The surface that this binder covers belongs to a bacterial DUF6935 domain-containing protein. Much of it is helix from the start of the target chain, with an oily face built of isoleucine, phenylalanine, leucine, alanine and methionine. Beside it lies a second patch, made of loops and strand ends, where proline and aromatic side chains sit close to acidic ones.

Target sequence: MSIFDQMKSKAQSQLKTAARSAMQNLGNQKETFTFAALPESVDQMRALPEAAMDTPFKTAALTVCALCAFAADQAVGTELLNFLRGPRPLNGQDISFIKDRFRGGARSYIIFSYFAGATPENNYTPAQPYTVTISSDPHSYDEENYARLYVACGGADSPRPVKLRKKADGQWCLWEQYLLTDIRQPKANDPWA

The binder is a 63-residue minibinder with three helices. Its starting sequence served as the first baseline.

Starting design: VSRYEIFLELYEYLRERAPEAAARLFRGFDPDRADDPAAEDLFLEIYRRLRRFFDELDRRERR

The two are predicted to dock like this:
């Protein structure tokens, strides 16, 4: 007998109405992460409370930090991204993609756009301390053992997704990130400004 | 209002009106476990069960 056969139609309608706001609130979560300094080594990242990676929100926030490190030093950034990726390190094609998006540092502003206060108008200069806002929506957990979360961004009209995958031990590892495309150029780079 | 408090309110509401559905949807839920780190997997599983349940209710109403 299905769950629905156990409920009268009136009870089903009343439950749906009463639960609507609660279900949206459960699906639409936000968490803000603050970093006094950005990690520049795996040891520094491991020292952060977020390095427990026991929620996908923590790993999403650390992904922004790792990409900042990549923009400054490819070898360090690769080590940090591999720490977050767990059993699935970057391959050469992955590294080439990230390197190309930053164009030798000319486009490092892309990743700084994910920190509070950074906008095209201030050439993506973040407020300090560095603050990242991660959110979920009602479909974030539709796929078992995966989370699709979003990172708030001052350089785009909508937040950008990051996908996390849960290991059997409960850690959430970086699966895919979509943070490095379609970010508006800073005012200083606009030839018509 | 915390995520735990929202789950508890939904659990109690459903238990009063459809106790067999509450038992199935909230299988494994312990209302006394507010901050257990292992509970995150259970909350996500219950959330997925609830999503499927309410999606089906929406489908049935369109008929």
């Amino acid at each position: 007998m299905s769950i629905f056969d156990q409920m009268k139609s009136k009870a089903q309608s009343q439950l749906k109405t009463a639960a609507r706001s609660a279900m949206q609130n459960l699906g639409n979560q936000k968490e803000t992460f603050t970093f006094a300094a950005l990690p520049e080594s795996v040891d520094q990242m491991r020292a952060l409370p977020e390095a427990a990676m026991d929620t996908p929100f923590k790993t999403a926030a650390l992904t922004v930090c790792a990409l900042c490190a990549f923009a400054a030093d490819q070898a360090v950034g690769t080590e940090l991204l591999n720490f977050l990726r767990g059993p699935r390190p970057l391959n050469g094609q992955d590294i080439s993609f990230i390197k190309d998006r930053f164009r030798g540092g000319a486009r490092s502003y892309i990743i700084f756009s994910y920190f509070a206060g950074a906008t095209p108008e201030n050439n993506y200069t973040p407020a300090q301390p560095y603050t990242v806002t991660i959110s979920s929506d009602p479909h974030s957990y539709d796929e078992e053992n995966y989370a699709r979360l979003y990172v708030a961004c001052g350089g785009a009209d909508s937040p950008r997704p990051v996908k996390l995958r849960k290991k059997a031990d409960g850690q959430w590892c970086l699966w895919e990130q979509y943070l490095l495309t379609d970010i508006r150029q800073p005012k200083a780079n606009d030839p018509w400004a | 209002v915390s995520r735990y408090e929202i789950f508890l309110e939904l659990y109690e509401y459903l238990r009063e009106r459809a106790p067999e559905a509450a038992a199935r949807l909230f299988r494994g839920f312990d209302p006394d476990r507010a901050d257990d780190p292992a509970a995150e997997d259970l909350f996500l599983e219950i959330y997925r069960r609830l999503r499927r349940f309410f999606d089906e209710l929406d489908r049935r109403e369109r008929r």

On the target, the helical face includes Ile3, Phe4, Leu15, Ala19, Ala22, Met23 and Leu26. The second patch includes Pro56, Phe57, Tyr141 and Trp172, with Asp142 and Glu144 nearby. Everything reported here, complexes and effects on binding alike, came out of a computer; nothing was measured at the bench. For the starting design, the modelling did not settle on a trustworthy placement, so its contacts could not be read at first.

Each round changed one or two binder residues and compared the result with the baseline, which was replaced only when a variant was predicted to do better.

### Round 1: binder position 47

The edit was Tyr47→Leu, in the middle of the binder's third helix. Tyrosine offers an aromatic ring and a polar hydroxyl; leucine is smaller and purely oily. What Tyr47 touched could not be said, because the baseline had no reliable placement.

The edit was predicted to weaken binding, and the baseline stayed. Leu47 had no dependable contacts either, so the model gave no structural explanation.

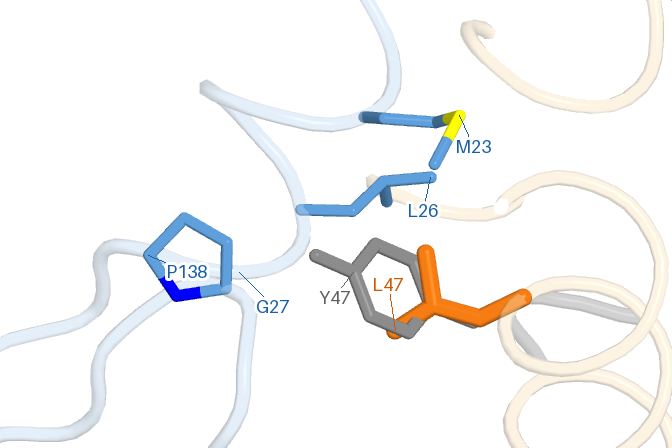
Close-up of binder Tyr47→Leu, with the old side chain in gray, the new one in orange, and target residues Met23, Leu26, Gly27 and Pro138 in blue. Here and below, any dashes link polar atoms that lie close in one sampled model; the text follows the consensus of the predictions, so the two can differ.

### Round 2: binder positions 41 and 54

The edits were Asp41→Lys/Phe54→Trp, both on the third helix. The first swapped a negative charge for a positive one; the second replaced one aromatic side chain with a larger one. The old contacts were again unresolved.

Together, the edits were expected to hurt, and neither was kept. The variant's placement was no clearer than the baseline's. Since the edits were made as a pair, the loss could not be assigned to the charge or to the added bulk.

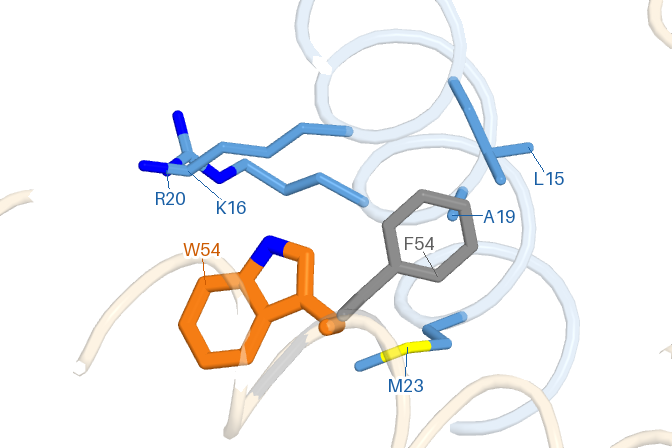
Close-up of binder Phe54→Trp, with target residues Leu15, Lys16, Ala19, Arg20 and Met23.

### Round 3: binder positions 24 and 54

The edits were Arg24→Val/Phe54→Met. Position 24 is on the second helix, where a long charged side chain gave way to a short oily one. At position 54, a flexible, unbranched side chain replaced an aromatic ring. The baseline's contacts at both sites were still unknown.

The pair was predicted to leave binding about where it was, so the baseline did not change. This time contacts could be read: Val24 rested against the target's Ile3, and Met54 lay against Lys16, Ala19 and Arg20. Without a view of the old contacts, it was unclear whether these were gains or replacements.

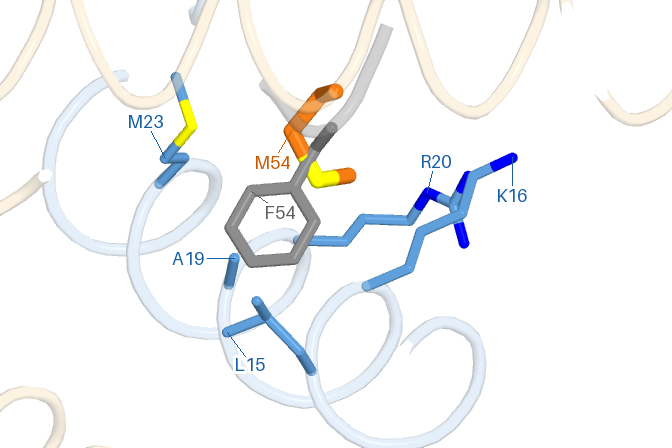
Close-up of binder Phe54→Met, with target residues Leu15, Lys16, Ala19, Arg20 and Met23.

### Round 4: binder positions 7 and 60

The edits were Phe7→Tyr/Arg60→Phe. Position 7 is on the first helix, and the edit there added a hydroxyl to an aromatic ring. Position 60, near the end of the third helix, traded a positive charge for an oily ring. Neither old side chain had a readable contact.

The combination was predicted to destabilize the complex, and the baseline held. No reliable contacts appeared for Tyr7 or Phe60, so neither the cause nor the edit responsible could be identified.

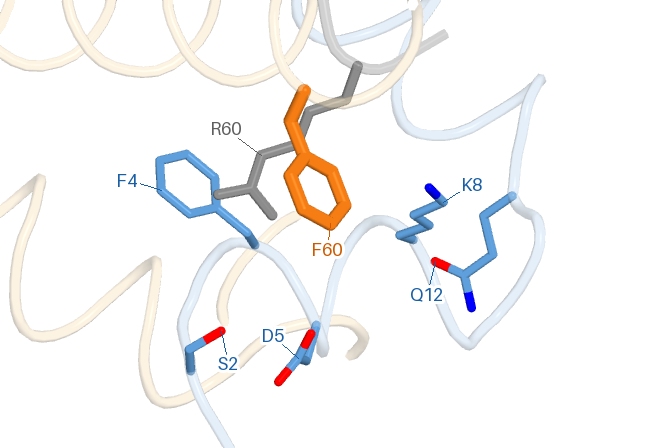
Close-up of binder Arg60→Phe, with target residues Ser2, Phe4, Asp5, Lys8 and Gln12.

### Round 5: binder position 41

The edit was Asp41→Asn, near the start of the third helix. The two side chains are almost the same size, but asparagine is neutral. The contacts of Asp41 remained unresolved.

The edit was predicted to strengthen binding, and Asn41 was carried into a new baseline. The model now placed Asn41 against the target's Lys166, with side-chain hydrogen bonds to the backbone of Gly170 and to Trp172. An uncharged amide can plausibly serve this polar spot well, though with no view of Asp41 the reason for its advantage stayed uncertain.

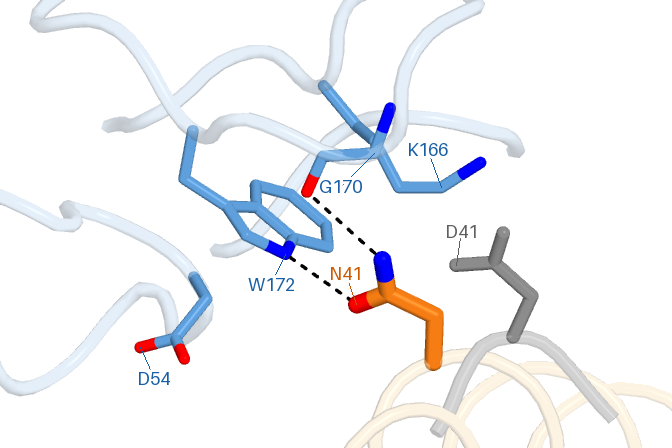
Close-up of binder Asp41→Asn, with target residues Asp54, Lys166, Gly170 and Trp172.

### Round 6: binder position 50

The edit was Leu50→Phe, on the third helix. In the new baseline, Leu50 sat against the target's Met23. Phenylalanine is also oily, but its ring is bulkier.

The edit was predicted to destabilize the complex strongly, so Leu50 stayed. The variant no longer had a trustworthy placement. One likely reason is size: the larger side chain may not have fitted where leucine did.

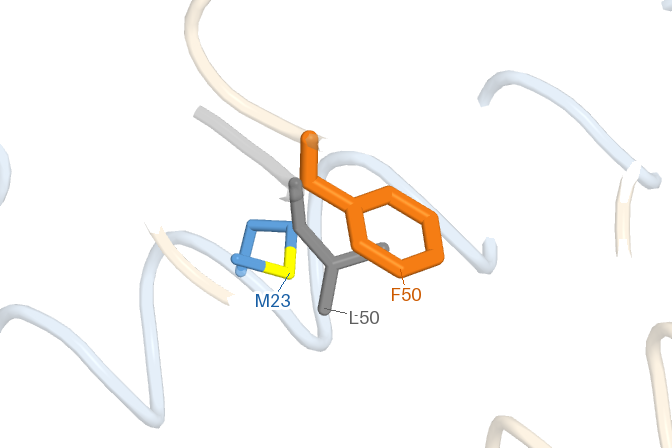
Close-up of binder Leu50→Phe, with target residue Met23.

### Round 7: binder positions 44 and 60

The edits were Leu44→Ala/Arg60→Glu, both on the third helix. Leu44 touched the target's Pro56, Tyr141 and Trp172, while Arg60 lay along Phe4. The first edit removed most of an oily side chain, and the second reversed a charge.

The pair was expected to hurt badly, and the baseline was retained. Neither new residue had a dependable contact. Alanine probably offered too little surface to replace leucine, but the charge reversal came with it, and the two effects were not separated.

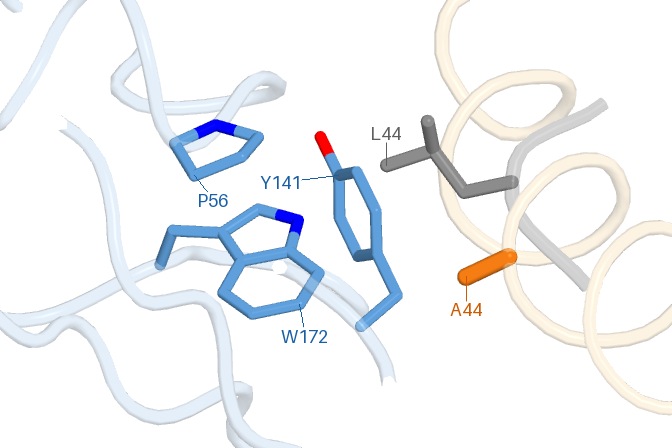
Close-up of binder Leu44→Ala, with target residues Pro56, Tyr141 and Trp172.

### Round 8: binder positions 3 and 47

The edits were Arg3→Met/Tyr47→Gln. Arg3, at the start of the first helix, lay against the target's Leu26. Tyr47 was far busier: it touched Met23, Leu26, Gly27, Pro138 and Tyr141, and its side chain hydrogen-bonded to the backbone of Met23 and Pro138. Glutamine is polar but has no ring.

A large loss of binding was predicted, and both original residues stayed. The complex lost its reliable placement. Losing the aromatic surface of Tyr47 was a plausible contributor, but Arg3 changed too, so the blame could not be divided.

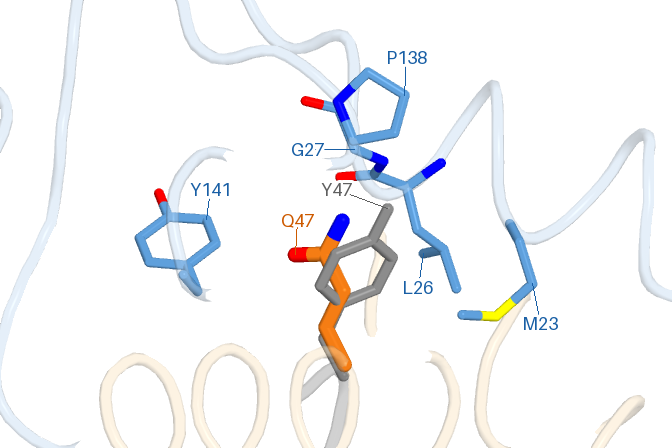
Close-up of binder Tyr47→Gln, with the variant laid onto the earlier design's pose and target residues Met23, Leu26, Gly27, Pro138 and Tyr141.

### Round 9: binder position 40

The edit was Glu40→Phe, near the start of the third helix. Glu40 touched only the target's Thr55. The edit replaced a negative charge with a large oily ring.

Phe40 was predicted to stabilize the complex, and it joined the baseline. It kept Thr55 and added the target's Pro56, Phe57, Tyr141 and Trp172. An oily aromatic side chain plausibly suits this largely aromatic patch better than a charged one. There were costs elsewhere: Asn41 no longer touched Lys166, Leu44 left Pro56, and Tyr47 lost its hydrogen bond to the backbone of Met23.

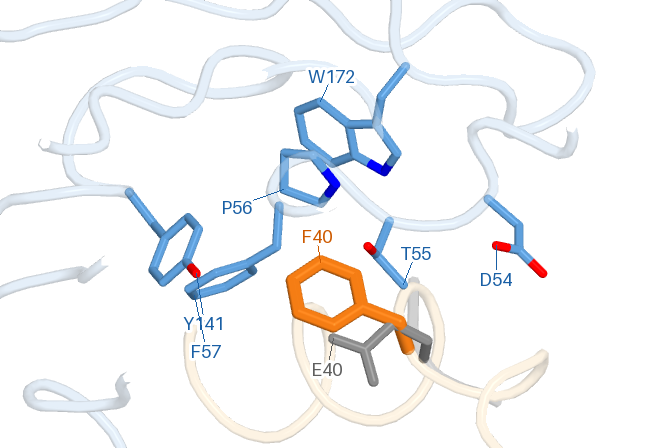
Close-up of binder Glu40→Phe, with target residues Asp54, Thr55, Pro56, Phe57, Tyr141 and Trp172.

### Round 10: binder position 50

The edit was Leu50→His. Leu50 still sat against the target's Met23. Histidine brings a ring that is more polar than leucine's side chain.

The edit was predicted to weaken binding severely, and leucine was kept. His50 still reached Met23, but the binder's Arg51 and Phe54 both lost their contact with that residue. A polar ring was probably a poor match for an oily methionine.

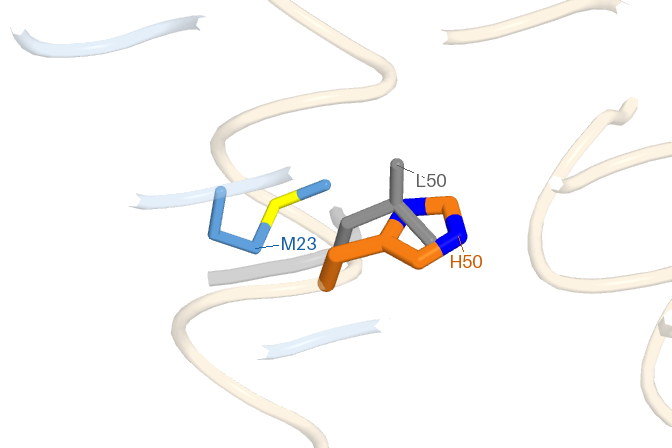
Close-up of binder Leu50→His, with target residue Met23.

### Round 11: binder position 44

The edit was Leu44→Ile, an exchange of two oily side chains of equal size but different branching. Leu44 touched the target's Tyr141 and Trp172.

Almost no change in binding was predicted, and the baseline kept its leucine. Ile44 held on to Tyr141 but not Trp172, and Phe40 lost contact with both. In partial exchange, the binder's Arg48 touched Tyr141 and its side chain hydrogen-bonded to the backbone of Asp142. These gains and losses may have roughly cancelled.

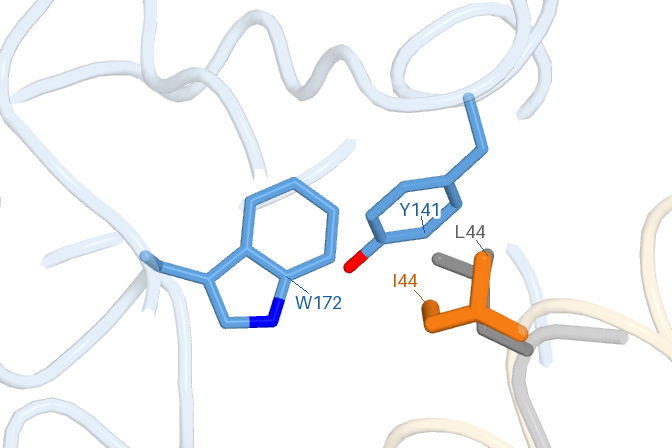
Close-up of binder Leu44→Ile, with target residues Tyr141 and Trp172.

### Round 12: binder position 47

The edit was Tyr47→Leu, tried earlier on the starting design and now made where the contacts could be seen. Tyr47 touched the target's Met23, Leu26, Gly27 and Tyr141.

Once more, the edit was expected to hurt, and tyrosine stayed. Leu47 kept Met23 and Leu26 but lost Gly27 and Tyr141. The smaller side chain, with no ring, probably covered too little of the surface. Contacts along the first helix also shifted, and Leu50 lost Met23.

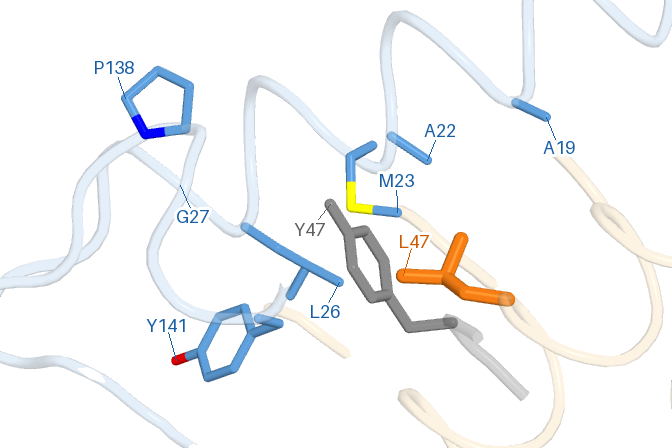
Close-up of binder Tyr47→Leu, with target residues Ala19, Ala22, Met23, Leu26, Gly27, Pro138 and Tyr141.

### Round 13: binder position 53

The edit was Phe53→Met, on the third helix. Phe53 touched the target's Ile3, Phe4 and Leu15. Methionine is oily too, but it has no ring.

The edit was predicted to destabilize the complex, leaving the baseline as it was. Met53 touched only Leu15. The loss of aromatic surface beside Ile3 and Phe4 is a reasonable explanation, although the binder's Ile6, Tyr13 and Tyr47 also lost contacts.

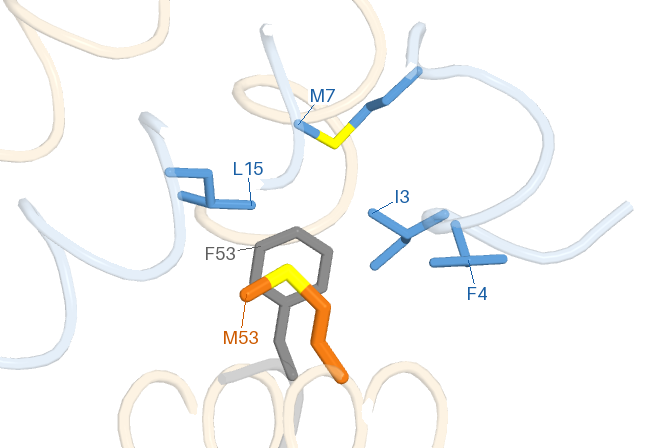
Close-up of binder Phe53→Met, with target residues Ile3, Phe4, Met7 and Leu15.

### Round 14: binder position 47

The edit was Tyr47→Arg, which put a long, positively charged side chain where the ring had touched Met23, Leu26, Gly27 and Tyr141 of the target.

Binding was predicted to weaken, and the edit was dropped. Arg47 still reached Met23 and Leu26, and its side chain gained a hydrogen bond to the backbone of Pro138. That bond apparently did not make up for the lost aromatic contact with Gly27 and Tyr141.

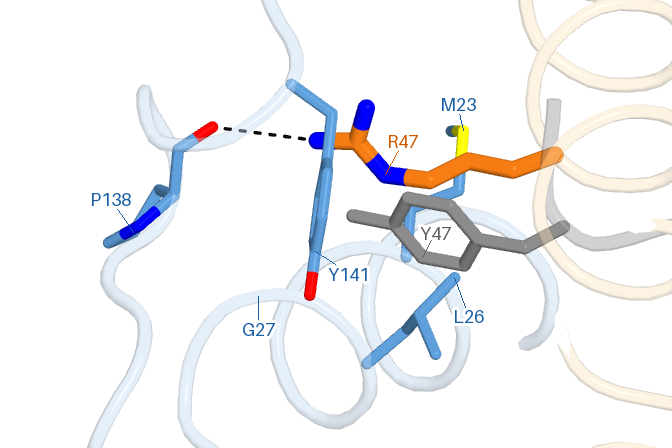
Close-up of binder Tyr47→Arg, with target residues Met23, Leu26, Gly27, Pro138 and Tyr141.

### Round 15: binder positions 4 and 48

The edits were Tyr4→Arg/Arg48→Lys. Tyr4, on the first helix, had no lasting contact with the target. Arg48, on the third, touched the target's Glu144, and its side chain hydrogen-bonded to the backbone of Tyr141. The second edit kept the positive charge.

The pair was expected to help, and both edits entered the baseline. Lys48 formed a salt bridge with Glu144, a natural match of opposite charges, while Arg4 still had no steady contact. That makes Lys48 the easier edit to explain, but it does not prove that Lys48 brought the gain. Elsewhere, Pro37 gained contact with the target's Lys58, while Arg3 lost a salt bridge with Glu31 and Tyr47 lost Tyr141.

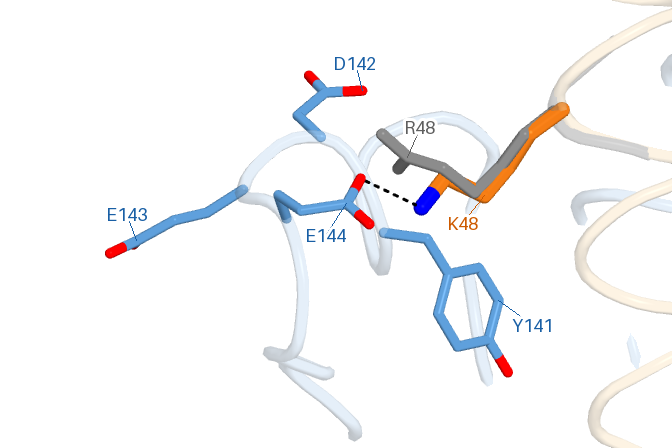
Close-up of binder Arg48→Lys, with target residues Tyr141, Asp142, Glu143 and Glu144.

### Round 16: binder positions 3 and 6

The edits were Arg3→Leu/Ile6→Trp, both on the first helix. Arg3 lay against the target's Gln29, and Ile6 against Ala22 and Leu26. One edit removed a charge; the other installed a much larger side chain.

The two together were predicted to destabilize the complex strongly, and neither was kept. Leu3 moved to Asn25 and Leu26, while Trp6 touched Ser21, Ala22 and Asn25. Phe7, Leu10 and Tyr13 each lost a contact with the target's helix. The bulk of tryptophan may have disturbed these neighbors, but the change at Arg3 prevents a firm assignment.

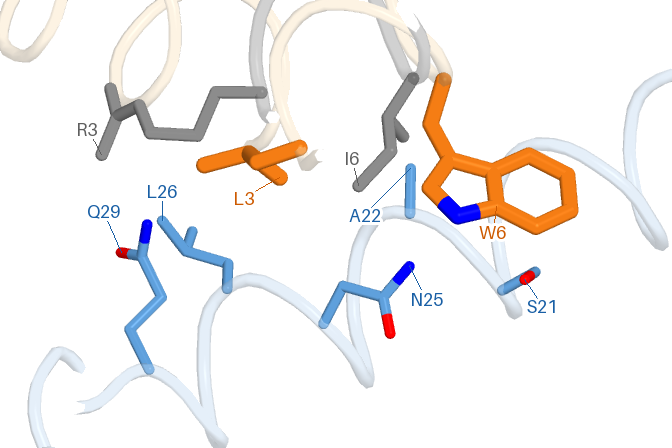
Close-up of binder Ile6→Trp and Arg3→Leu, with target residues Ser21, Ala22, Asn25, Leu26 and Gln29.

### Round 17: binder position 7

The edit was Phe7→Ile, which replaced an aromatic side chain with a smaller oily one. Phe7 touched the target's Leu26.

The edit was predicted to make little difference, and phenylalanine stayed. Ile7 kept the contact with Leu26, which suggests that an oily side chain mattered more here than a ring. Arg3 regained its salt bridge with Glu31, but Ala18, Pro37 and Phe53 each lost a contact.

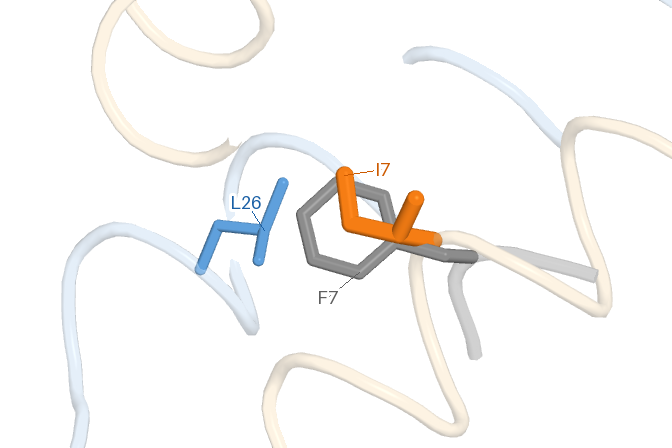
Close-up of binder Phe7→Ile, with target residue Leu26.

### The final design

The overall best design was the baseline set in round 15. It carried Tyr4→Arg, Glu40→Phe, Asp41→Asn and Arg48→Lys, and it was predicted to bind far better than the starting design, with a confidently placed interface.

Final design: VSRREIFLELYEYLRERAPEAAARLFRGFDPDRADDPAAFNLFLEIYKRLRRFFDELDRRERR

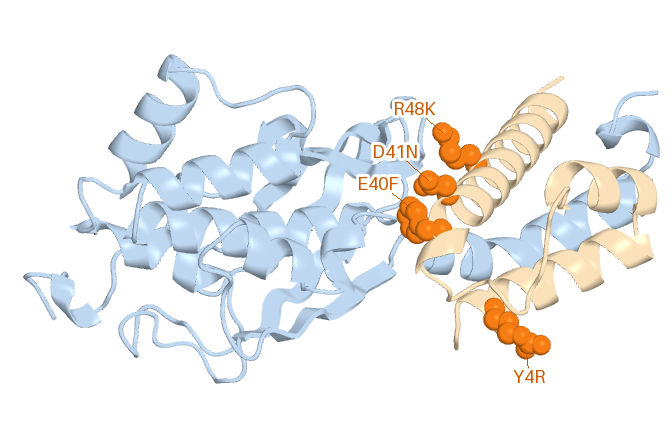
The whole final complex, with the target in pale blue, the binder in pale orange, and the side chains that differ from the start shown as orange spheres.

### What this target wants from a binder

The predictions favored a third helix that carried most of the interface. At position 47 they favored tyrosine: leucine and arginine each fell short alone, and glutamine did so alongside another edit. Position 50 called for leucine beside the target's Met23, with both phenylalanine and histidine costly. Position 53 favored phenylalanine over methionine against Ile3, Phe4 and Leu15.

Around the target's Tyr141 and Trp172, the predictions favored an oily aromatic side chain at position 40 and a branched oily one at 44, where leucine and isoleucine were nearly equal. Alanine at 44 appeared only in a damaging pair, so its own cost is uncertain. Position 41 favored neutral, polar asparagine over aspartate. Lysine at 48 suited the acidic Glu144, although its benefit was never separated from that of Arg4.

On the first helix, position 7 accepted either phenylalanine or isoleucine. Changes at Arg3 and the tryptophan at position 6 appeared only in pairs that did badly, so caution is wiser there than a rule. One untested question remained: the binder's Glu45 sat near the target's Glu144, and two like charges so close may be unfavorable.

Overall, the predictions favored filling the oily patches with side chains of the right size and matching charge at the acidic edge. They disfavored trading a well-placed ring for a polar or smaller side chain at position 47, or adding a ring at position 50.